Mutating a nanobody against a Cro/CI family regulator

The target is a Cro/CI family transcriptional regulator from Phenylobacterium sp.

Target sequence: MQRSMLLSLPKETSVNIDTAIQAVGGKAALARKLGVTHQAVCLWSSQGYAPPQRAIQIAELSGVPGIALVSPTFRQMVHALMGD

Starting nanobody, numbered sequentially rather than by an antibody scheme: QVQLVESGGGSVQAGGSLRLSCAASGRTDSIALIAWFRQAPGKERENVAVIKWAGDRTYYAESVKGRFTISRDNAKNTVYLQMNSLKPEDTAVYYCAAFRTDSGTSIPASGFAYWGQGTQVTVSS

Co-folded model of the target and the binder:
Amino acid sequence: MQRSMLLSLPKETSVNIDTAIQAVGGKAALARKLGVTHQAVCLWSSQGYAPPQRAIQIAELSGVPGIALVSPTFRQMVHALMGD
Amino acid sequence: QVQLVESGGGSVQAGGSLRLSCAASGRTDSIALIAWFRQAPGKERENVAVIKWAGDRTYYAESVKGRFTISRDNAKNTVYLQMNSLKPEDTAVYYCAAFRTDSGTSIPASGFAYWGQGTQVTVSS
């Protein structure tokens, strides 16, 4: 479910994997901090999300909430199971 | 901190069944969800099934619906994955993972913070 548009413009300037990449200083910087290839981070940026096993570490490094870093399908599943 | 130990993996012929177990210990009071993931060689880890720790809500990936069943034994802090009608494409290392809520925040962490070491499942044709 998307955020209410009442608060910001384009208000949900969506906090996502690219936000996290910028916060840590770029794709190469994130790759170094995680110990993964630059190609892996490029893939995550291209697809718009990171693998769920990486989300906690990326959140800690970037300050971006982990829920914003995982796929929309995974996010929807977590939301549905937690029951609001 | 939560420790997860998977067991029950092995080799089986196509059409066969296996039951995996994921035993949780430690700070289990903070677990919100337990999930099974699998990783085939050369592929990314993919979600297979999820169960809410304190309830009966479940989720299944489309590729396993109707064949796999996730369940929980409340008395043993153990989650099971019953795998029936196994196919060669189910061959993978199976991991359990725990998603917890962060105490003191209104936003739960979305990533799985704790992972087991995995158990190999091999399905031969």
């Amino acid at each position: 479910m998307q955020r209410s548009m009442l608060l910001s413009l384009p208000k949900e300037t969506s906090v996502n994997i690219d936000t996290a990449i910028q916060a840590v200083g770029g794709k190469a910087a994130l790759a170094r901090k995680l110990g993964v290839t630059h190609q892996a981070v490029c893939l995550w940026s291209s697809q718009g999300y990171a693998p769920p096993q990486r989300a906690i570490q990326i959140a800690e490094l970037s300050g971006v909430p982990g829920i914003a870093l995982v796929s929309p399908t995974f996010r929807q599943m977590v939301h549905a199971l937690m029951g609001d | 901190q939560v420790q997860l130990v998977e067991s029950g993996g092995g080799s089986v012929q196509a059409g066969g069944s296996l039951r995996l177990s994921c035993a949780a210990s430690g700070r289990t009071d903070s677990i919100a969800l337990i999930a099974w993931f699998r990783q085939a060689p050369g592929k990314e880890r993919e979600n297979v099934a999820v169960i809410k720790w304190a309830g009966d809500r479940t989720y299944y990936a489309e590729s396993v619906k109707g064949r796999f069943t996730i369940s929980r034994d409340n008395a043993k802090n153990t989650v099971y994955l019953q795998m029936n009608s196994l196919k060669p494409e189910d061959t993978a290392v199976y991991y359990c993972a725990a998603f917890r809520t962060d105490s003191g925040t209104s936003i739960p962490a979305s990533g799985f913070a704790y992972w087991g070491q995995g158990t190999q499942v091999t399905v031969s044709s």

All structures and outcomes here are computed predictions, with no experimental check.

1. Problem: In what direction, if any, would the binder mutations R57N+S110N move predicted binding? Solution: Downward, so the starting design stays. In CDR2, R57 hydrogen-bonds to the backbone of target A80 and rests against target L81, while S110 in CDR3 only grazes target A55 and G66. Asparagine may be too short to replace the arginine, but the variant has no reliable pose, and neither mutation can be blamed alone.

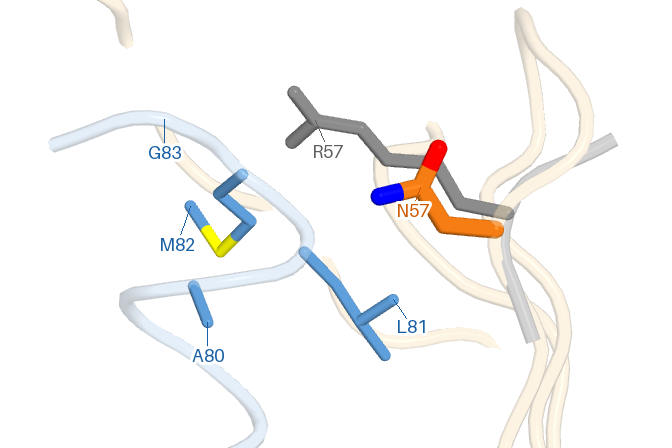
R57N is shown near target A80, L81 and M82, with the old side chain gray, the new one orange and target residues blue. These views use one predicted model apiece and draw its polar contacts as dashes; some don't hold up in repeat predictions, and the text doesn't count them.

2. Problem: Is the effect of T101Y on predicted affinity positive, negative, or null? Solution: Essentially null, and the mutation is not kept. T101 in CDR3 makes no consistent contact with the target, which may be why a much larger side chain changes little. The variant's pose is uncertain, so we cannot say where the tyrosine goes.

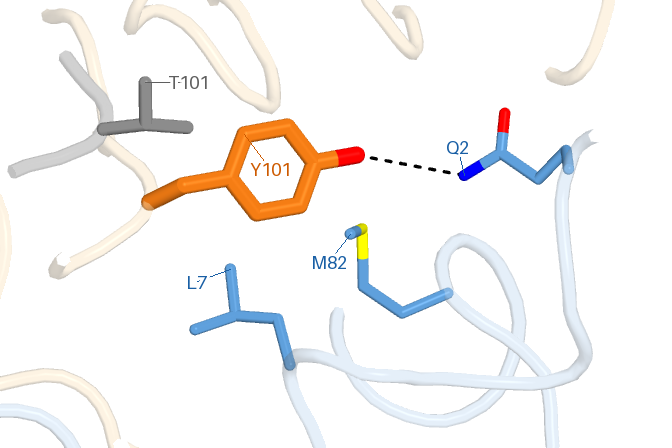
T101Y is shown with target Q2, L7 and M82.

3. Problem: Judge the T105S+S110L variant: does predicted binding drop? Solution: No, it climbs, and both mutations enter the best design so far. CDR3 position 105 has no lasting contact before or after. At 110, leucine turns serine's glancing touch into packing against target G66, I67, V70 and F74. The pose shifts, bringing binder F99 onto target I56 and binder I107 onto target H79 and D84. Covering a hydrophobic patch with leucine is a plausible explanation, although the pair does not isolate it.

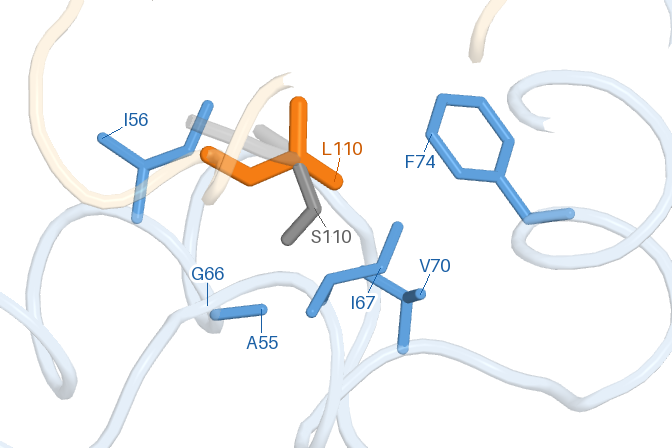
S110L is shown with target G66, I67, V70 and F74.

4. Problem: If we introduce G111N, should we expect the binder to improve? Solution: Yes, a large improvement is expected, and N111 is carried forward. The CDR3 glycine only brushes target A59, E60 and G66, whereas asparagine hydrogen-bonds to the backbone of G66. In CDR1, binder L33 also gains contact with target V78. The new bond probably helps fix the loop beside the patch that binder L110 covers, and replacing a flexible glycine may steady it further.

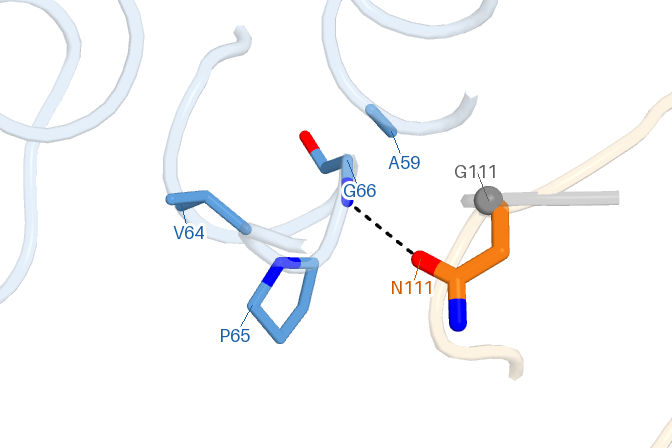
G111N is shown with target A59, V64, P65 and G66.

5. Problem: If K52R+I107F goes into the binder, is the modelled complex more or less stable? Solution: More stable, so this becomes the best design so far. In CDR3, I107 touches target H79 and M82; phenylalanine keeps both and adds target I67 and V78. In CDR2, K52 lies against target M82, while arginine only skims L81 and M82. Binder P108 also loses contact with target V78. The broader aromatic surface may outweigh these losses, though the mutations are not tested separately.

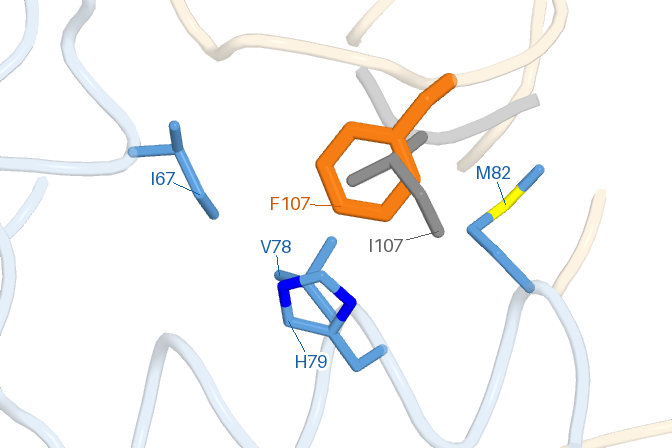
I107F is shown with target I67, V78, H79 and M82.

6. Problem: Which way, if at all, would R52F+T58L move predicted binding? Solution: Sharply downward, and the pair is dropped. Both CDR2 residues are peripheral: R52 lightly touches target L81 and M82, and T58 just reaches L81. The variant cannot be placed reliably, and such faint contacts do not explain so large a loss.

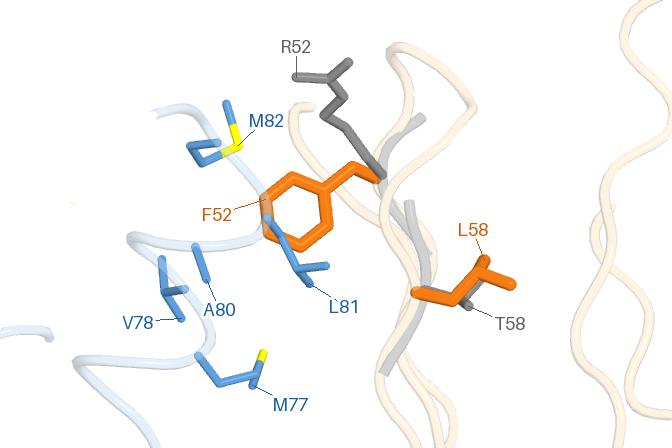
R52F+T58L is laid onto the earlier design's pose, near target M77, L81 and M82.

7. Problem: Is the computed effect of A109V+L110M on affinity positive, negative, or null? Solution: Negative, so neither is kept. At CDR3 position 109, valine retains alanine's backbone hydrogen bonding to the backbone of target G66 and I67. Methionine keeps leucine's contacts with target G66, I67, V70 and F74, and adds I56. The contacts therefore do not account for the decline. Methionine's flexibility or valine's branching next to the backbone might carry a cost.

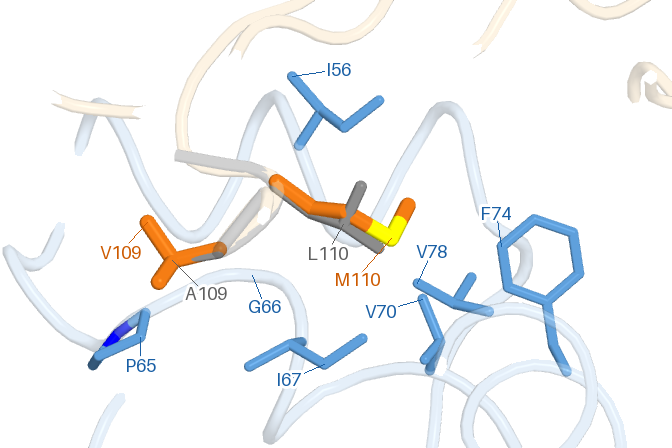
A109V+L110M is shown with target I56, G66, I67, V70 and F74.

8. Problem: Judge the L110Q variant: does modelled binding drop? Solution: Yes, it drops steeply, and leucine stays. L110 sits against target G66, I67, V70 and F74, and with glutamine no dependable pose emerges. This single mutation shows that position 110 matters in its own right. A polar amide probably finds few partners on that greasy surface to make up for the water it must shed.

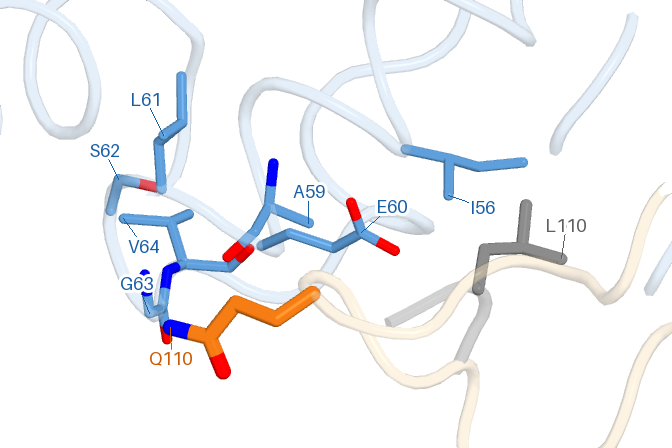
L110Q is laid onto the earlier design's pose, with target I56, A59, E60 and V64.

9. Problem: If we introduce A109P, should we expect an improvement? Solution: No, expect no meaningful change; A109 remains. Proline preserves the hydrogen bonding between this part of the CDR3 backbone and the backbone of target G66 and I67. Since proline has no amide hydrogen to donate, position 109 presumably bonds through its carbonyl oxygen, which either residue can supply.

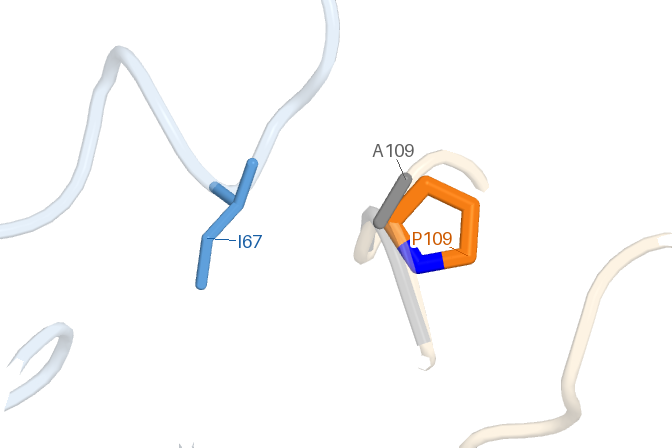
A109P is shown with target I67.

10. Problem: With A32Y+L110G in the binder, is the predicted complex more or less stable? Solution: Much less stable, and the pair is set aside. A32 in CDR1 touches target M82, where tyrosine might be too bulky. Glycine at 110 removes the side chain that covers target I67, V70 and F74. Either could hurt, and the variant gives no trustworthy pose to help us decide.

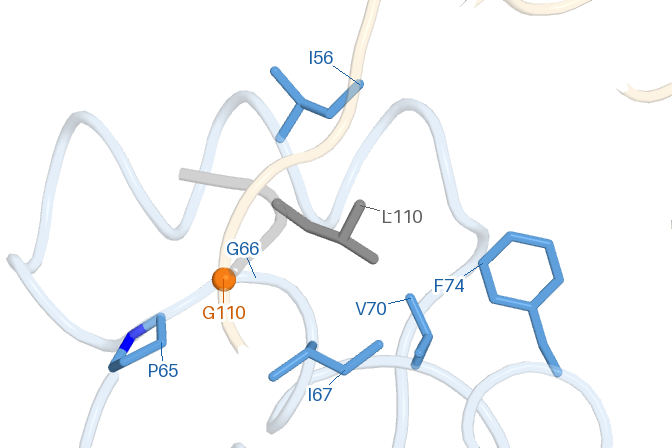
L110G is shown with target G66, I67, V70 and F74.

11. Problem: In what direction, if any, would S106V move computed binding? Solution: Downward, so serine is retained. S106 in CDR3 grazes target M82, while valine has no consistent contact. Binder N111 meanwhile gains packing against target A59 and P65 and a hydrogen bond to the backbone of target V64. These contacts leave the decline unexplained, and they remind us that added contacts need not make a better design.

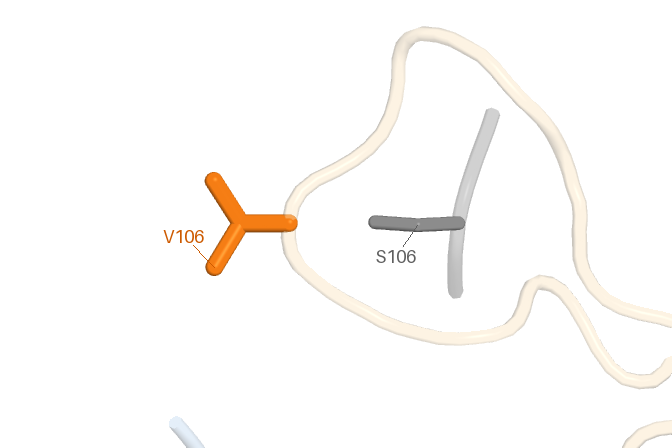
S106V is shown with the old binder laid onto the new pose and no target residue near enough to draw.

12. Problem: Is the effect of R57L+T58S on predicted affinity positive, negative, or null? Solution: Strongly negative, and both are discarded. In CDR2, R57 now hydrogen-bonds to the backbone of target A80 and L81 and leans on L81, which binder T58 hardly reaches. The variant's pose is unresolved, but a leucine side chain cannot form hydrogen bonds. Losing arginine's reach could explain both this result and variant 1, although each includes a second mutation.

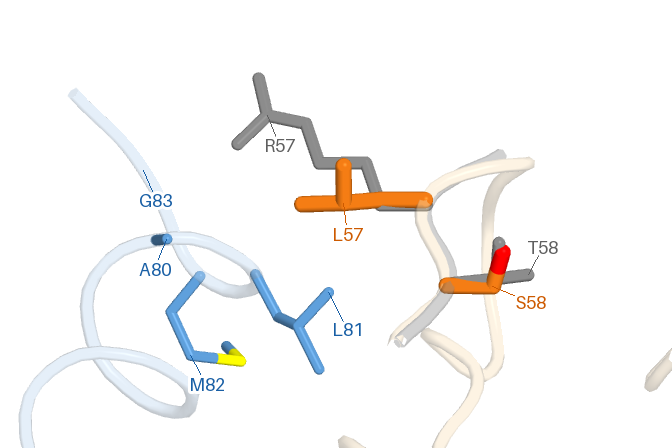
R57L+T58S is laid onto the earlier design's pose, near target A80, L81 and M82.

13. Problem: Judge the L110A variant: does predicted binding drop? Solution: Yes, it falls a long way, and the best design so far is unchanged. Leucine spans target G66, I67, V70 and F74, whereas the alanine variant has no convincing pose. Alanine is nonpolar but small, and glutamine in variant 8 is larger but polar. Together they suggest that this patch needs both bulk and hydrophobicity.

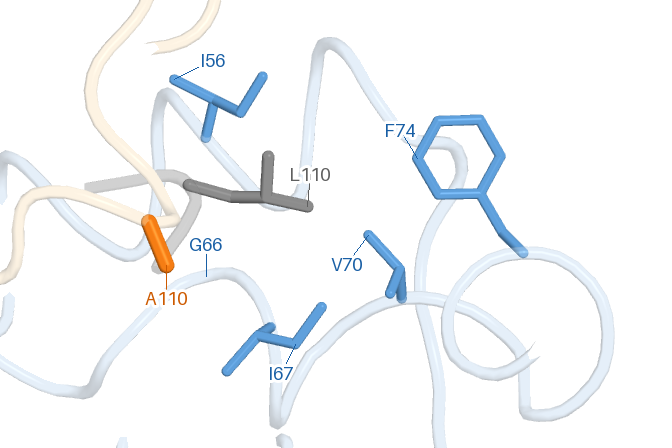
L110A is laid onto the earlier design's pose, with target G66, I67, V70 and F74.

14. Problem: If we introduce V50I+P108T, should we expect the binder to improve? Solution: No, expect a large decline, so neither is adopted. V50 in CDR2 nestles against target M77 and L81, and P108 in CDR3 meets target M82. Isoleucine might crowd the first site, or losing proline might loosen the loop. With simultaneous mutations and no reliable pose, both ideas remain conjecture.

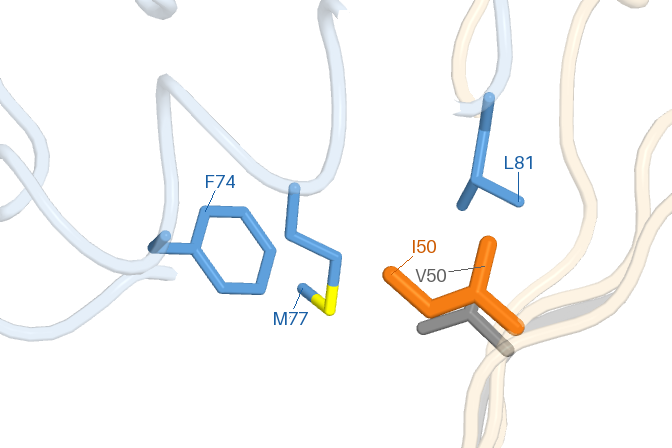
V50I is shown with target F74, M77 and L81.

15. Problem: If F107K+L110S goes into the binder, is the modelled complex more or less stable? Solution: Far less stable, and the pair is rejected. F107 covers target I67, V78, H79 and M82, and L110 covers the adjoining patch around target V70 and F74. The variant's placement is uncertain, but a charged lysine and a small polar serine probably suit this largely nonpolar surface poorly.

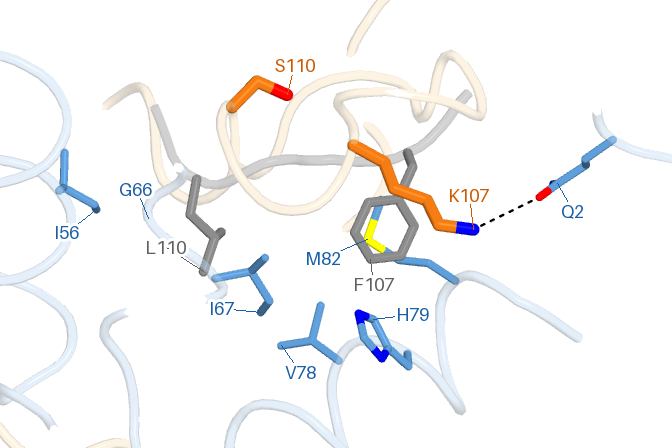
F107K+L110S is shown with target G66, I67, V78, H79 and M82.

16. Problem: Which way, if at all, would P108L+L110H move predicted binding? Solution: Steeply downward, so P108 and L110 stay. The proline contacts target M82, and the leucine contacts target G66, I67, V70 and F74; their replacements cannot be located with confidence. Histidine's polar ring may fit the leucine site badly, in line with the glutamine result, though replacing the proline could also contribute.

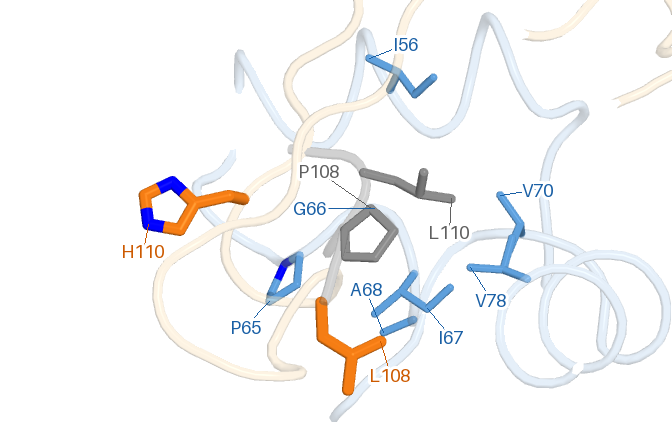
P108L+L110H is laid onto the earlier design's pose, with target G66, I67, V70 and V78.

17. Problem: Is the modelled effect of F99L+A113V on affinity positive, negative, or null? Solution: Heavily negative, and neither is carried forward. F99 and A113 in CDR3 both press against target I56. Both replacements are hydrophobic, yet no credible pose results. Shrinking one side chain while enlarging the other may spoil the fit around I56, but we cannot divide the blame.

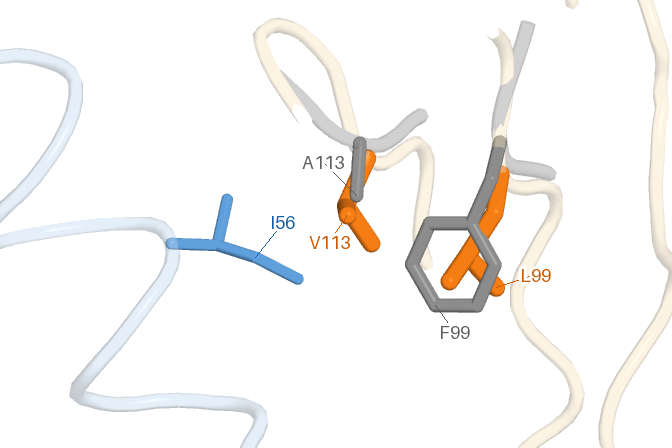
F99L+A113V is shown with target I56.

18. Problem: Judge the A109N+A113L variant: does computed binding drop? Solution: Yes, it drops greatly, and the pair is not kept. Leucine at 113 still meets target I56, but N109 loses alanine's backbone bonding to target G66 and I67. Binder N111 loses its bond to target G66, binder F107 leaves target M82, and binder F99 trades target I56 for F74. CDR3 appears to be unseated, perhaps by the bulkier leucine, the asparagine, or both.

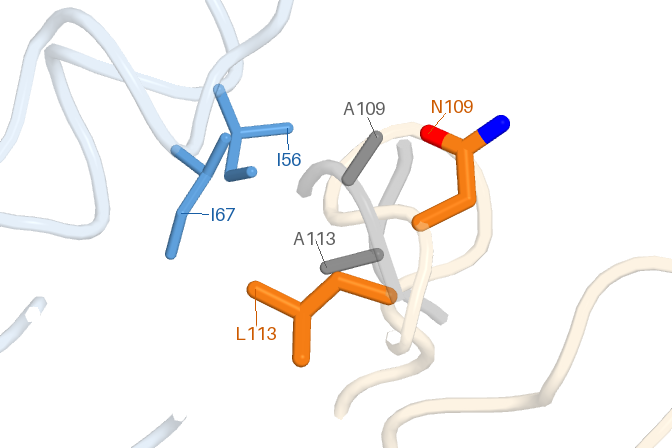
A109N+A113L is shown with target I56 and I67.

The best design overall is variant 5, which carries K52R+T105S+I107F+S110L+G111N. It is predicted to bind far better than the starting nanobody, and its interface is modelled with confidence.

Final sequence: QVQLVESGGGSVQAGGSLRLSCAASGRTDSIALIAWFRQAPGKERENVAVIRWAGDRTYYAESVKGRFTISRDNAKNTVYLQMNSLKPEDTAVYYCAAFRTDSGSSFPALNFAYWGQGTQVTVSS

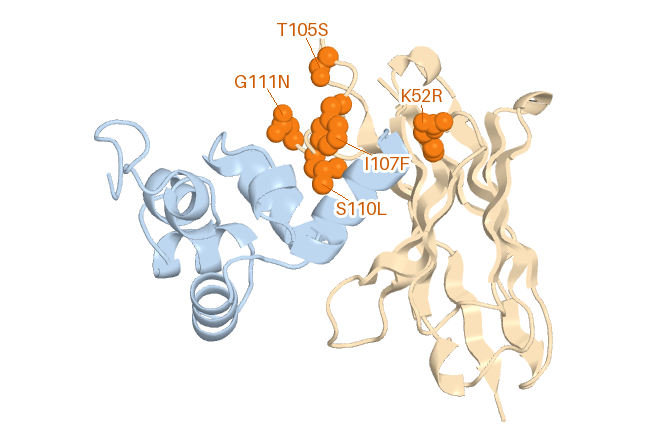
The whole final complex is shown with the target pale blue, the binder pale orange and the side chains that differ from the start as orange spheres.

What does this target want from a binder? The predictions favor a CDR3 that combines hydrophobic packing with hydrogen bonds to the target backbone. Leucine is the preferred residue among those tried at binder position 110, facing target I67, V70 and F74. Asparagine at 111, bonded to target G66, gives the one gain traceable to a single mutation. At 109, alanine and proline both support the backbone pairing with target G66 and I67. An aromatic ring at 107 appears to suit target I67, V78, H79 and M82, though it is never tested alone.

Around this core, the predictions favor keeping binder R57 against the backbone of target A80 and L81, F99 and a small A113 against target I56, V50 against target M77 and L81, and A32 and P108 against target M82. These preferences all rest on paired mutations. Unvaried binder residues complete the modelled interface, including L33 and Y59 on the helix bearing target L81, framework F37 on target P52 and F74, and framework E44 in a salt bridge with target R54.

The predictions disfavor small or polar side chains at 110 and changes that pull CDR3 away from target G66 and I67. They also give no support to adding hydrophobic residues at the fringe, as at binder positions 52, 58 and 106.